Interviewer: An arginine lies on a strand of archaeal translation initiation factor 5A, a positive charge beside a patch of nonpolar side chains. That surface is the site for a 66-residue helical minibinder.

The target sequence is: MTKKPVEVKTLKVGKYVVLDDHPCRIVNIQISSPGKHGSAKAKIDAIGLFDGQKRQTVKPVDAKIDIPIIEKKSAQVLAITKDIVQLMDLETYETFELPKPPELEGKLVEGGEVEYIQSLGYQKIARVK

The starting binder is: SQRDIRKFKGEVDYYIGKGQTLARLVDQAKDAGDDVMARAYFAEYMITTLKAIMAEVDLQEAKARQ

Predicted complex (target, then binder):
């Protein structure tokens, strides 16, 4: 399971939503009063967790919308290049590559362990262990 | 432990609040045409969001150990 439906009215700023198949963090919600012939609508602004892209949707407050499952996983650092970190997941032993995060420059060590987040098939190095 | 839960709750609140402030600062810098500061605030926003996620996961793990 990578995502699950919730009612739009349960969403809060700082929580997560799936928009355009991307996990996003909500930065703004505005509820409008219904017009003569409509139901209340929520305008949701969010920023993609992995791509940083701003996304927007408008949904009735009682509609369903997906929220992402976000996982913390552990990996061993196999190699570090200028732009890329090669990793091996410590549960599955699969190897993969992720962009080297600039904020971890100098903290990554070959043979060391990191934590990464995974959601909807996207991955990002989060923290050195 | 209850101490760990209190610690991680504080971190979640801190990073969520910091992220909201940074998102506002990005918008203000863009409105002022200050692309350098807009990019700097946005980079910090993305880092802060990741720290909030990690604090949220740490909190859930600490609660599961109770």
């Amino acid at each position: 399971m990578t995502k699950k439906p919730v009612e739009v009215k349960t969403l809060k700023v700082g929580k997560y939503v799936v928009l355009d198949d991307h996990p996003c963090r909500i930065v703004n919600i505005q509820i409008s009063s219904p017009g003569k012939h409509g139901s209340a609508k929520a305008k949701i602004d969010a920023i993609g967790l992995f791509d940083g892209q701003k996304r927007q949707t408008v949904k009735p407050v009682d509609a369903k919308i997906d929220i992402p499952i976000i996982e913390k996983k552990s990996a061993q650092v196999l190699a570090i290049t200028k732009d890329i970190v090669q990793l091996m997941d410590l549960e599955t032993y699969e190897t993969f590559e992720l962009p080297k995060p600039p904020e971890l420059e100098g903290k990554l060590v070959e043979g060391g362990e990191v934590e990464y987040i995974q959601s909807l098939g996207y991955q990002k190095i989060a923290r050195v262990k | 432990s209850q101490r760990d839960i209190r610690k991680f709750k504080g971190e979640v609140d801190y990073y969520i609040g910091k992220g909201q402030t940074l998102a506002r600062l990005v918008d203000q810098a863009k409105d002022a045409g200050d692309d350098v500061m807009a990019r700097a605030y946005f980079a910090e926003y993305m880092i802060t969001t990741l720290k909030a996620i990690m604090a949220e996961v740490d909190l859930q793990e600490a609660k599961a150990r109770q």

How do they meet?

Designer: Mostly through the binder's second helix, which runs past that arginine, the target's R25, and across its L49 and I117 to its K72. The structures are computed, so every effect on binding is a prediction rather than a measurement.

Interviewer: The first trial is Y45I, in the second helix. What happens?

Designer: It is predicted to weaken binding. Isoleucine touches the target's I47, as tyrosine does, but contacts shift elsewhere, and the binder's D58 loses its salt bridge to the target's K72. The broad aromatic ring may help seat the helix.

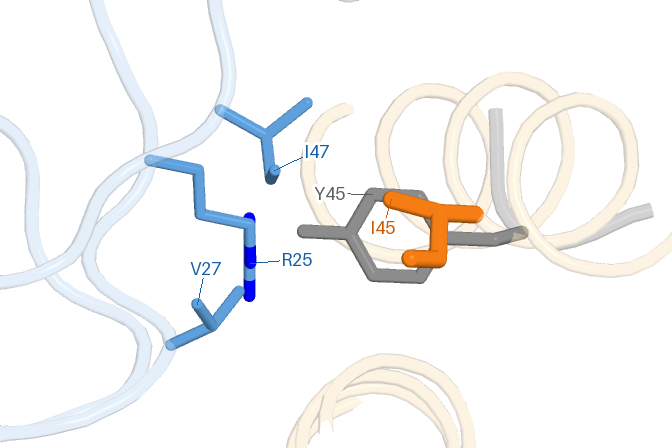
Y45I is shown with the old side chain in gray, the new one in orange, and target residues R25, V27 and I47 in blue. Each close-up shows one of several predicted models, with close polar atoms joined by dashes; the text follows the consensus of the predictions, so the two can differ.

Interviewer: What about M54L, farther along that helix?

Designer: Predicted affinity is essentially unchanged. Leucine keeps methionine's contacts with the target's K72, A126 and R127 while losing E115, so another aliphatic side chain seems adequate. M54 stays.

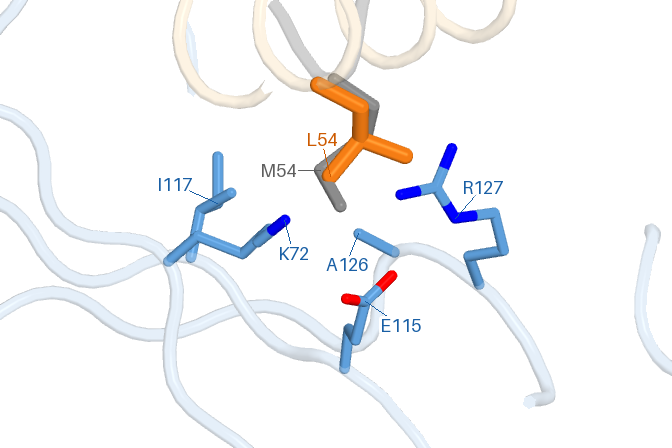
M54L is shown with target residues K72, E115, A126 and R127.

Interviewer: And E56A, also in the second helix?

Designer: The predicted effect is strongly negative. Glutamate rests against the target's Y16, hydrogen-bonds to it and forms a salt bridge with the target's R25. Alanine can make neither polar interaction, and the variant cannot be placed reliably on the target.

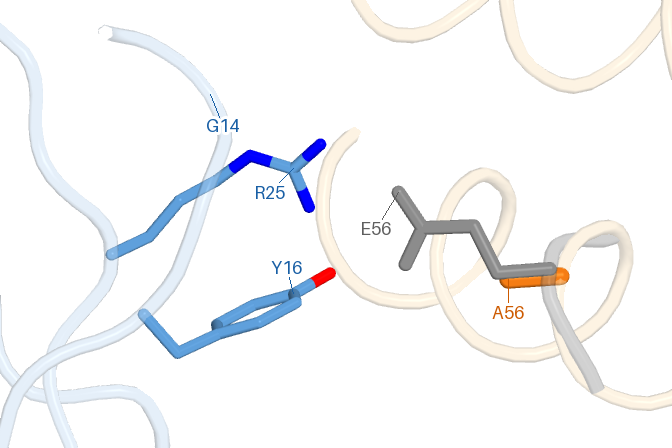
E56A is laid onto the earlier design's pose, near target residues Y16 and R25.

Interviewer: How does E56K fare?

Designer: It is predicted to destabilize the complex greatly, and again the binding arrangement is uncertain. Lysine would bring a positive charge toward the target's R25, but since alanine also fares badly, losing the acid may be explanation enough.

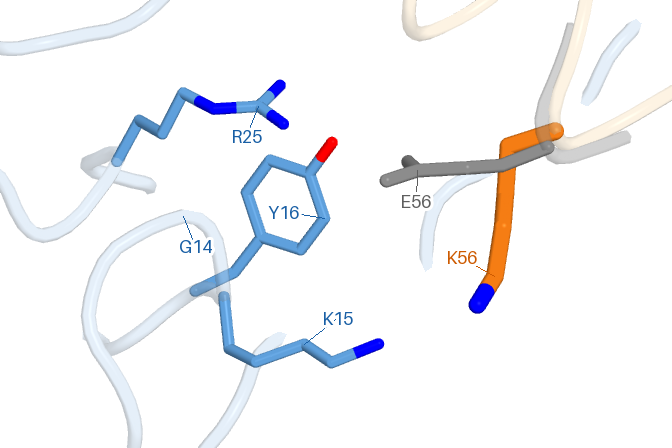
E56K is laid onto the earlier design's pose, near target residues K15, Y16 and R25.

Interviewer: What does Y45L do?

Designer: Predicted affinity falls. Leucine still meets the target's I47, but as with isoleucine, the binder's F42 leaves that residue and its D58 loses the target's K72. Neither aliphatic replacement seems to hold the helix as tyrosine does.

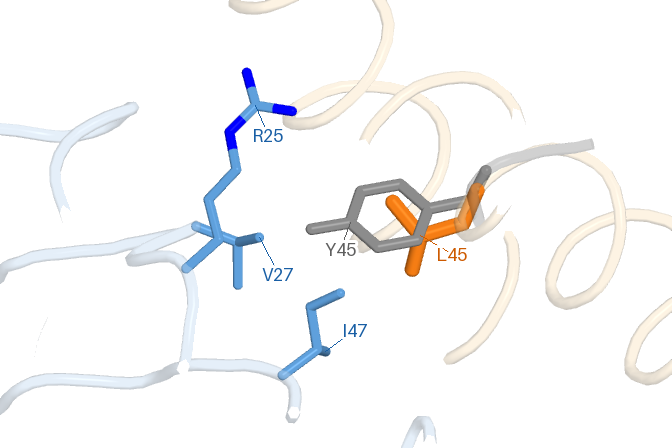
Y45L appears with target residues R25, V27 and I47.

Interviewer: What about Q20V, in the first helix?

Designer: It is predicted to strengthen binding, and becomes the running best. Glutamine lies against the target's V13, which valine only grazes. The binder's I16 and A23 now reach the target's G14 and V27, though its F42 leaves the target's I47. A shorter side chain may let the helix settle closer, but those shifts also accompany Y45L, so they cannot be the whole explanation.

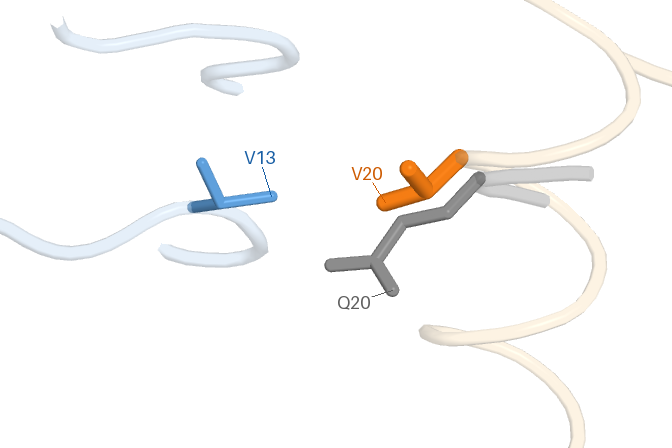
Q20V is shown beside target residue V13.

Interviewer: Back in the second helix, how does T49Y do?

Designer: Predicted affinity falls sharply. Tyrosine keeps threonine's contact with the target's R25 and also reaches its L49, hydrogen-bonding to the backbone there. However, the binder's E56 loses its salt bridge to that arginine. The bulky ring probably disturbs more than its new contacts repay.

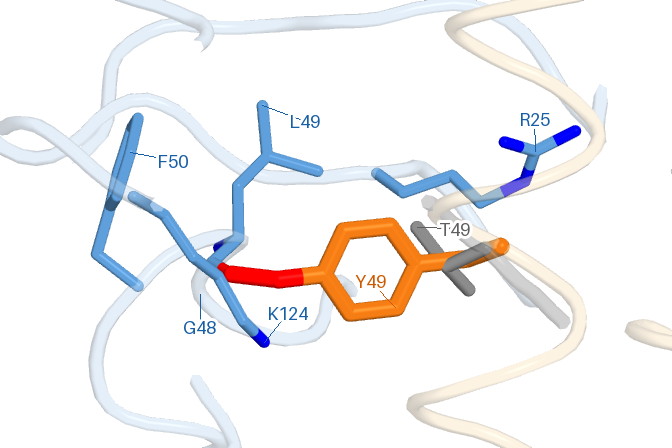
T49Y appears with target residues R25, G48, L49 and F50.

Interviewer: And E61Q, near that helix's end?

Designer: The predicted effect is negative. A salt bridge with the target's K72 becomes a hydrogen bond. Glutamine has nearly the shape of glutamate, which suggests that the charge matters in this design.

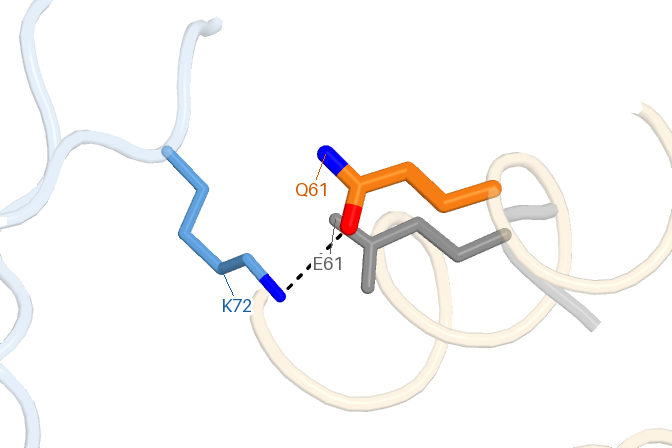
E61Q is shown beside target residue K72.

Interviewer: What comes of M54Y?

Designer: It is predicted to weaken binding considerably. Tyrosine retains the target's A126 and R127 but loses its K72 and E115. The binder's E61 also loses its salt bridge, and its M46 leaves the target's G52. Since leucine is tolerated, the rigid ring probably fits this space poorly.

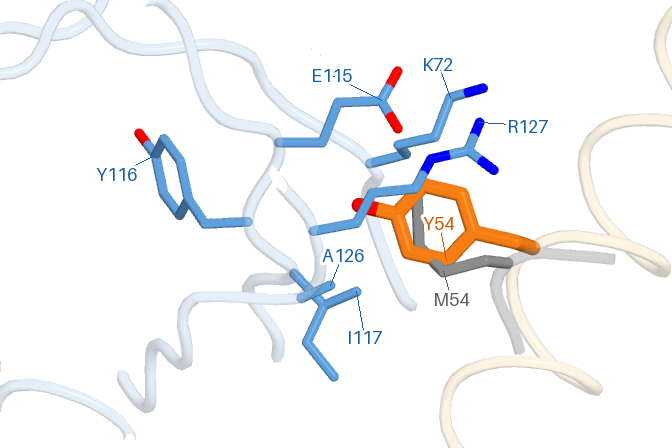
M54Y appears with target residues K72, E115, A126 and R127.

Interviewer: How about I16D, in the first helix?

Designer: The predicted effect is neutral. Contact with the target's G14 gives way to a salt bridge with its R25. Elsewhere, the binder's F42 and M46 gain contacts, while its A23 and Y45 leave the target's V27 and its D27 loses a salt bridge to the target's K54. These changes may cancel, and I16 stays.

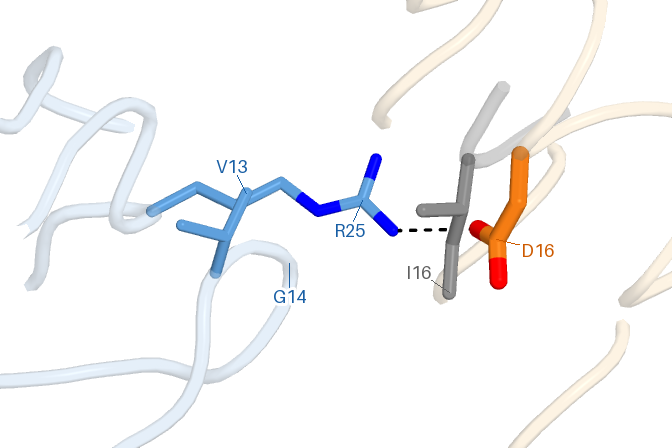
I16D is shown with target residues V13, G14 and R25.

Interviewer: What does I53E do, in the middle of the second helix?

Designer: This substitution is predicted to destabilize the complex severely. Isoleucine nestles among the target's Y16, L49 and I117. Glutamate abandons them for a salt bridge with the target's K124, and the binder's neighboring L50 loses packing too. An ion pair seems a poor exchange for covering that hydrophobic patch.

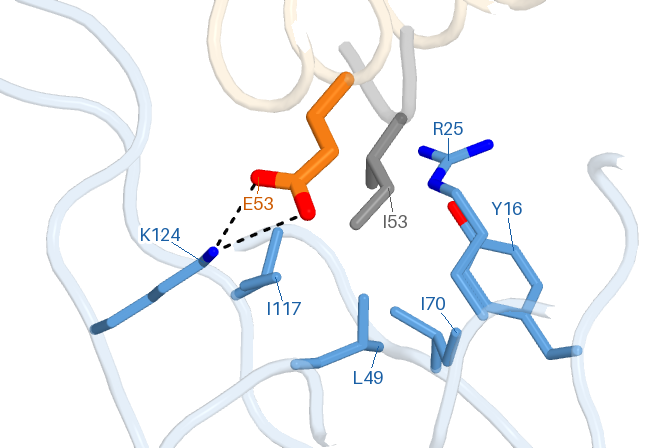
I53E appears with target residues Y16, L49, I117 and K124.

Interviewer: And V57L, one turn along?

Designer: Predicted affinity rises, so V57L joins Q20V in the running best. Valine touches the target's K72, while leucine also reaches its I70. The longer side chain probably buries more nonpolar surface, outweighing the lost contact between the binder's I16 and the target's G14.

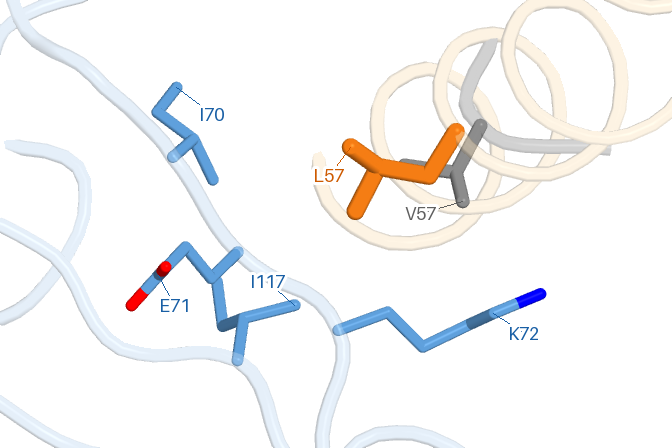
V57L is shown with target residues I70, E71, K72 and I117.

Interviewer: What about I47K, in the binder's second helix?

Designer: Predicted binding stays about level. Isoleucine rests against the target's E103, whereas lysine hardly meets it and forms no salt bridge. Opposite charges need not pair just because they are neighbors. The binder keeps its isoleucine.

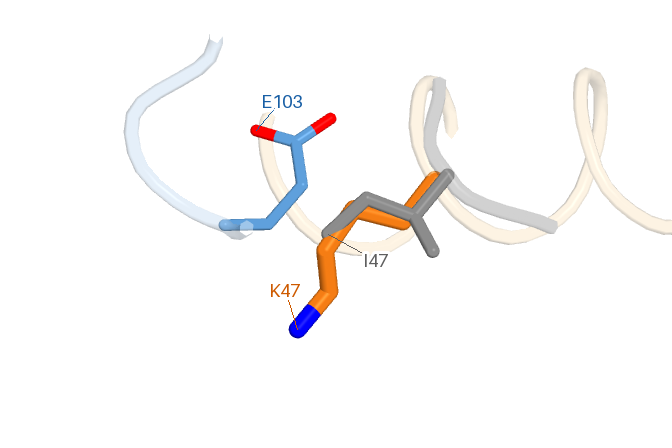
The binder's I47K appears beside target residue E103.

Interviewer: How does T49D fare?

Designer: It is predicted to stabilize the complex, and is carried forward. Aspartate preserves threonine's contact with the target's R25 and adds a salt bridge to it, plausibly the source of the gain, since it supplies a complementary charge with little bulk. Meanwhile the binder's I16 regains the target's G14, and its Y45 leaves the target's V27.

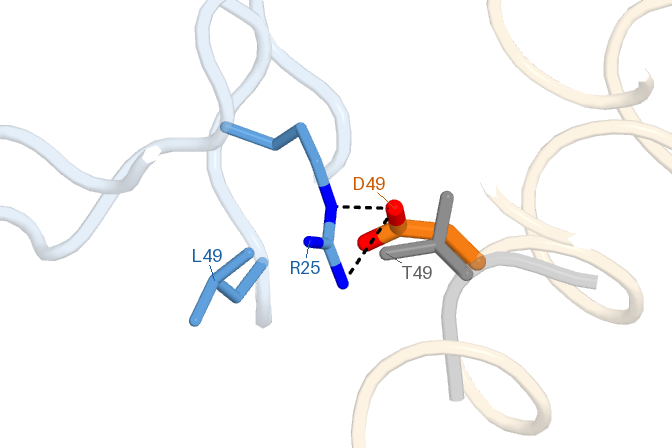
T49D is shown with target residues R25 and L49.

Interviewer: What does E61Q do on this running best?

Designer: Predicted affinity holds steady. The salt bridge to the target's K72 again becomes a hydrogen bond, but now the binder's E56 recovers a salt bridge with the target's R25 that the running best lacks. That may compensate, and it illustrates how a substitution's effect can depend on its background. E61 stays.

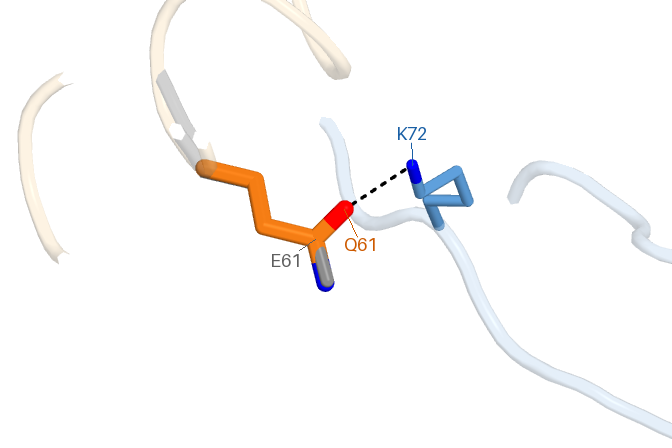
E61Q appears next to target residue K72.

Interviewer: And D49M?

Designer: It is predicted to weaken binding. Methionine lies against the target's R25 but cannot pair with its charge, which supports the case for aspartate. The binder's I16 and D27 also lose their contacts, so charge at this position may not be the only factor.

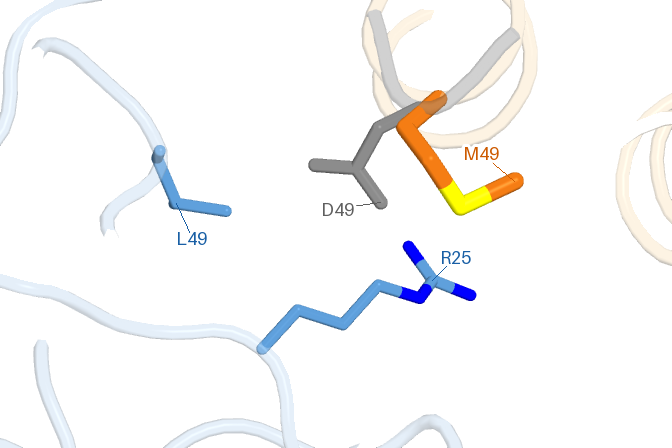
D49M is shown with target residues R25 and L49.

Interviewer: What happens with A52F, a turn farther on?

Designer: The predicted effect is negative. Alanine only brushes the target's R25, while phenylalanine presses against it. The binder's E56 regains its salt bridge, but its I16 and D27 lose the target's G14 and K54. The ring may be nudging the first helix away.

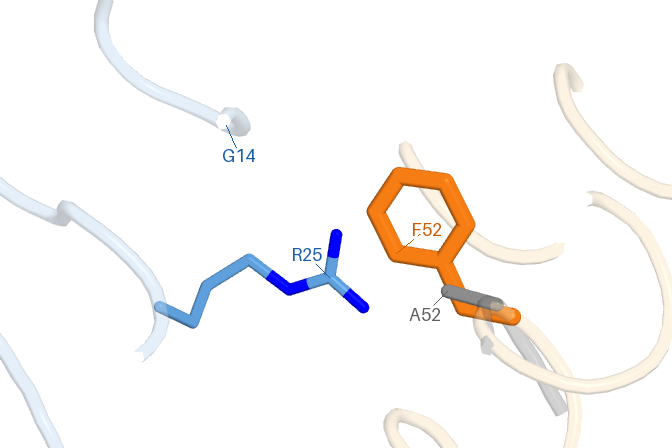
A52F appears with target residues G14 and R25.

Interviewer: How about L50E, also in the second helix?

Designer: There is no appreciable change in predicted affinity. Leucine touches the target's I117, K124 and A126. Glutamate loses the first of these and approaches the target's like-charged E103, but forms a salt bridge with its K124. The binder's M54 also picks up the target's I117, which may help balance the exchange. L50 stays.

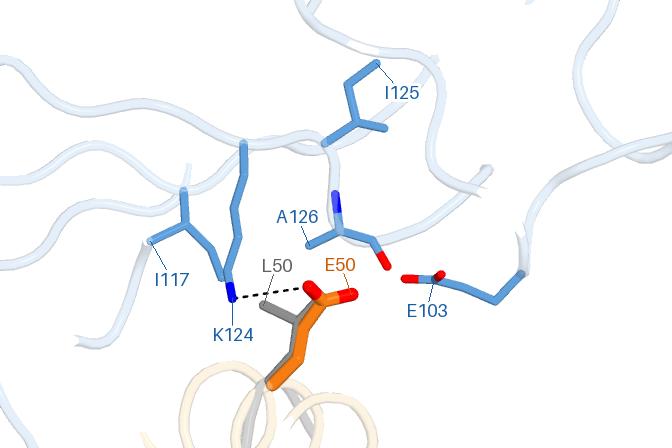
L50E is shown with target residues E103, I117, K124 and A126.

Interviewer: And D58E, in the same helix?

Designer: Binding is predicted to remain much the same. Either acid forms salt bridges with the target's K72 and R127. The longer glutamate also comes near the target's negatively charged E115, with no evident net cost. D58 stays.

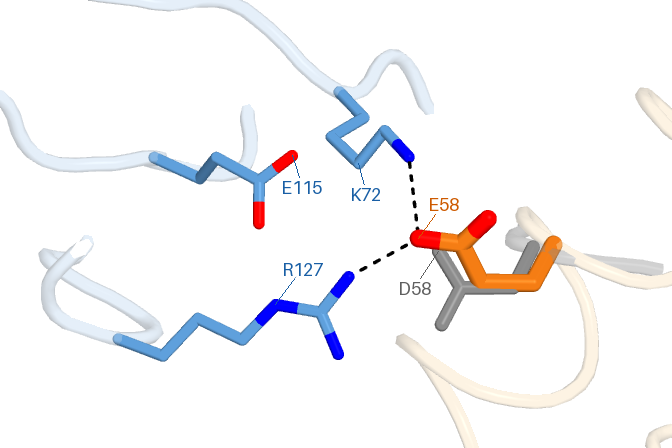
D58E appears with target residues K72, E115 and R127.

Interviewer: Which design is best overall?

Designer: The one combining Q20V, V57L and T49D. It is predicted to bind far more strongly than the start, and its interface is modeled with confidence.

Its sequence is: SQRDIRKFKGEVDYYIGKGVTLARLVDQAKDAGDDVMARAYFAEYMITDLKAIMAELDLQEAKARQ

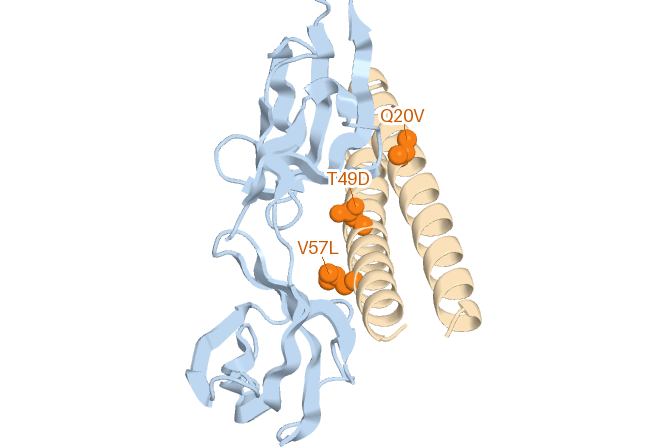
The final complex shows the target in pale blue and the binder in pale orange, with side chains that differ from the start as orange spheres.

Interviewer: So what does this target want from a binder?

Designer: The predictions favor a helix with a nonpolar center and acidic flanks. At the center, the binder's I53 covers the target's Y16, L49 and I117, leucine at 57 reaches the target's I70, and position 54 takes methionine or leucine. Tyrosine is preferred to isoleucine or leucine at binder position 45, and valine to glutamine at 20.

On the flanks, they favor aspartate at 49 facing the target's R25, and either acid at 58 facing its K72 and R127. The charge of the binder's E61 matters in one background but not another. Its E56 is worth keeping, since replacing it in the starting design carries a large predicted cost, although it is not among the final model's contacts.

Binder positions 16, 47 and 50 tolerate the charged replacements tried, without gain. The predictions disfavor an acid at 53 and aromatic rings at 49, 52 or 54, where extra bulk comes with lost contacts elsewhere.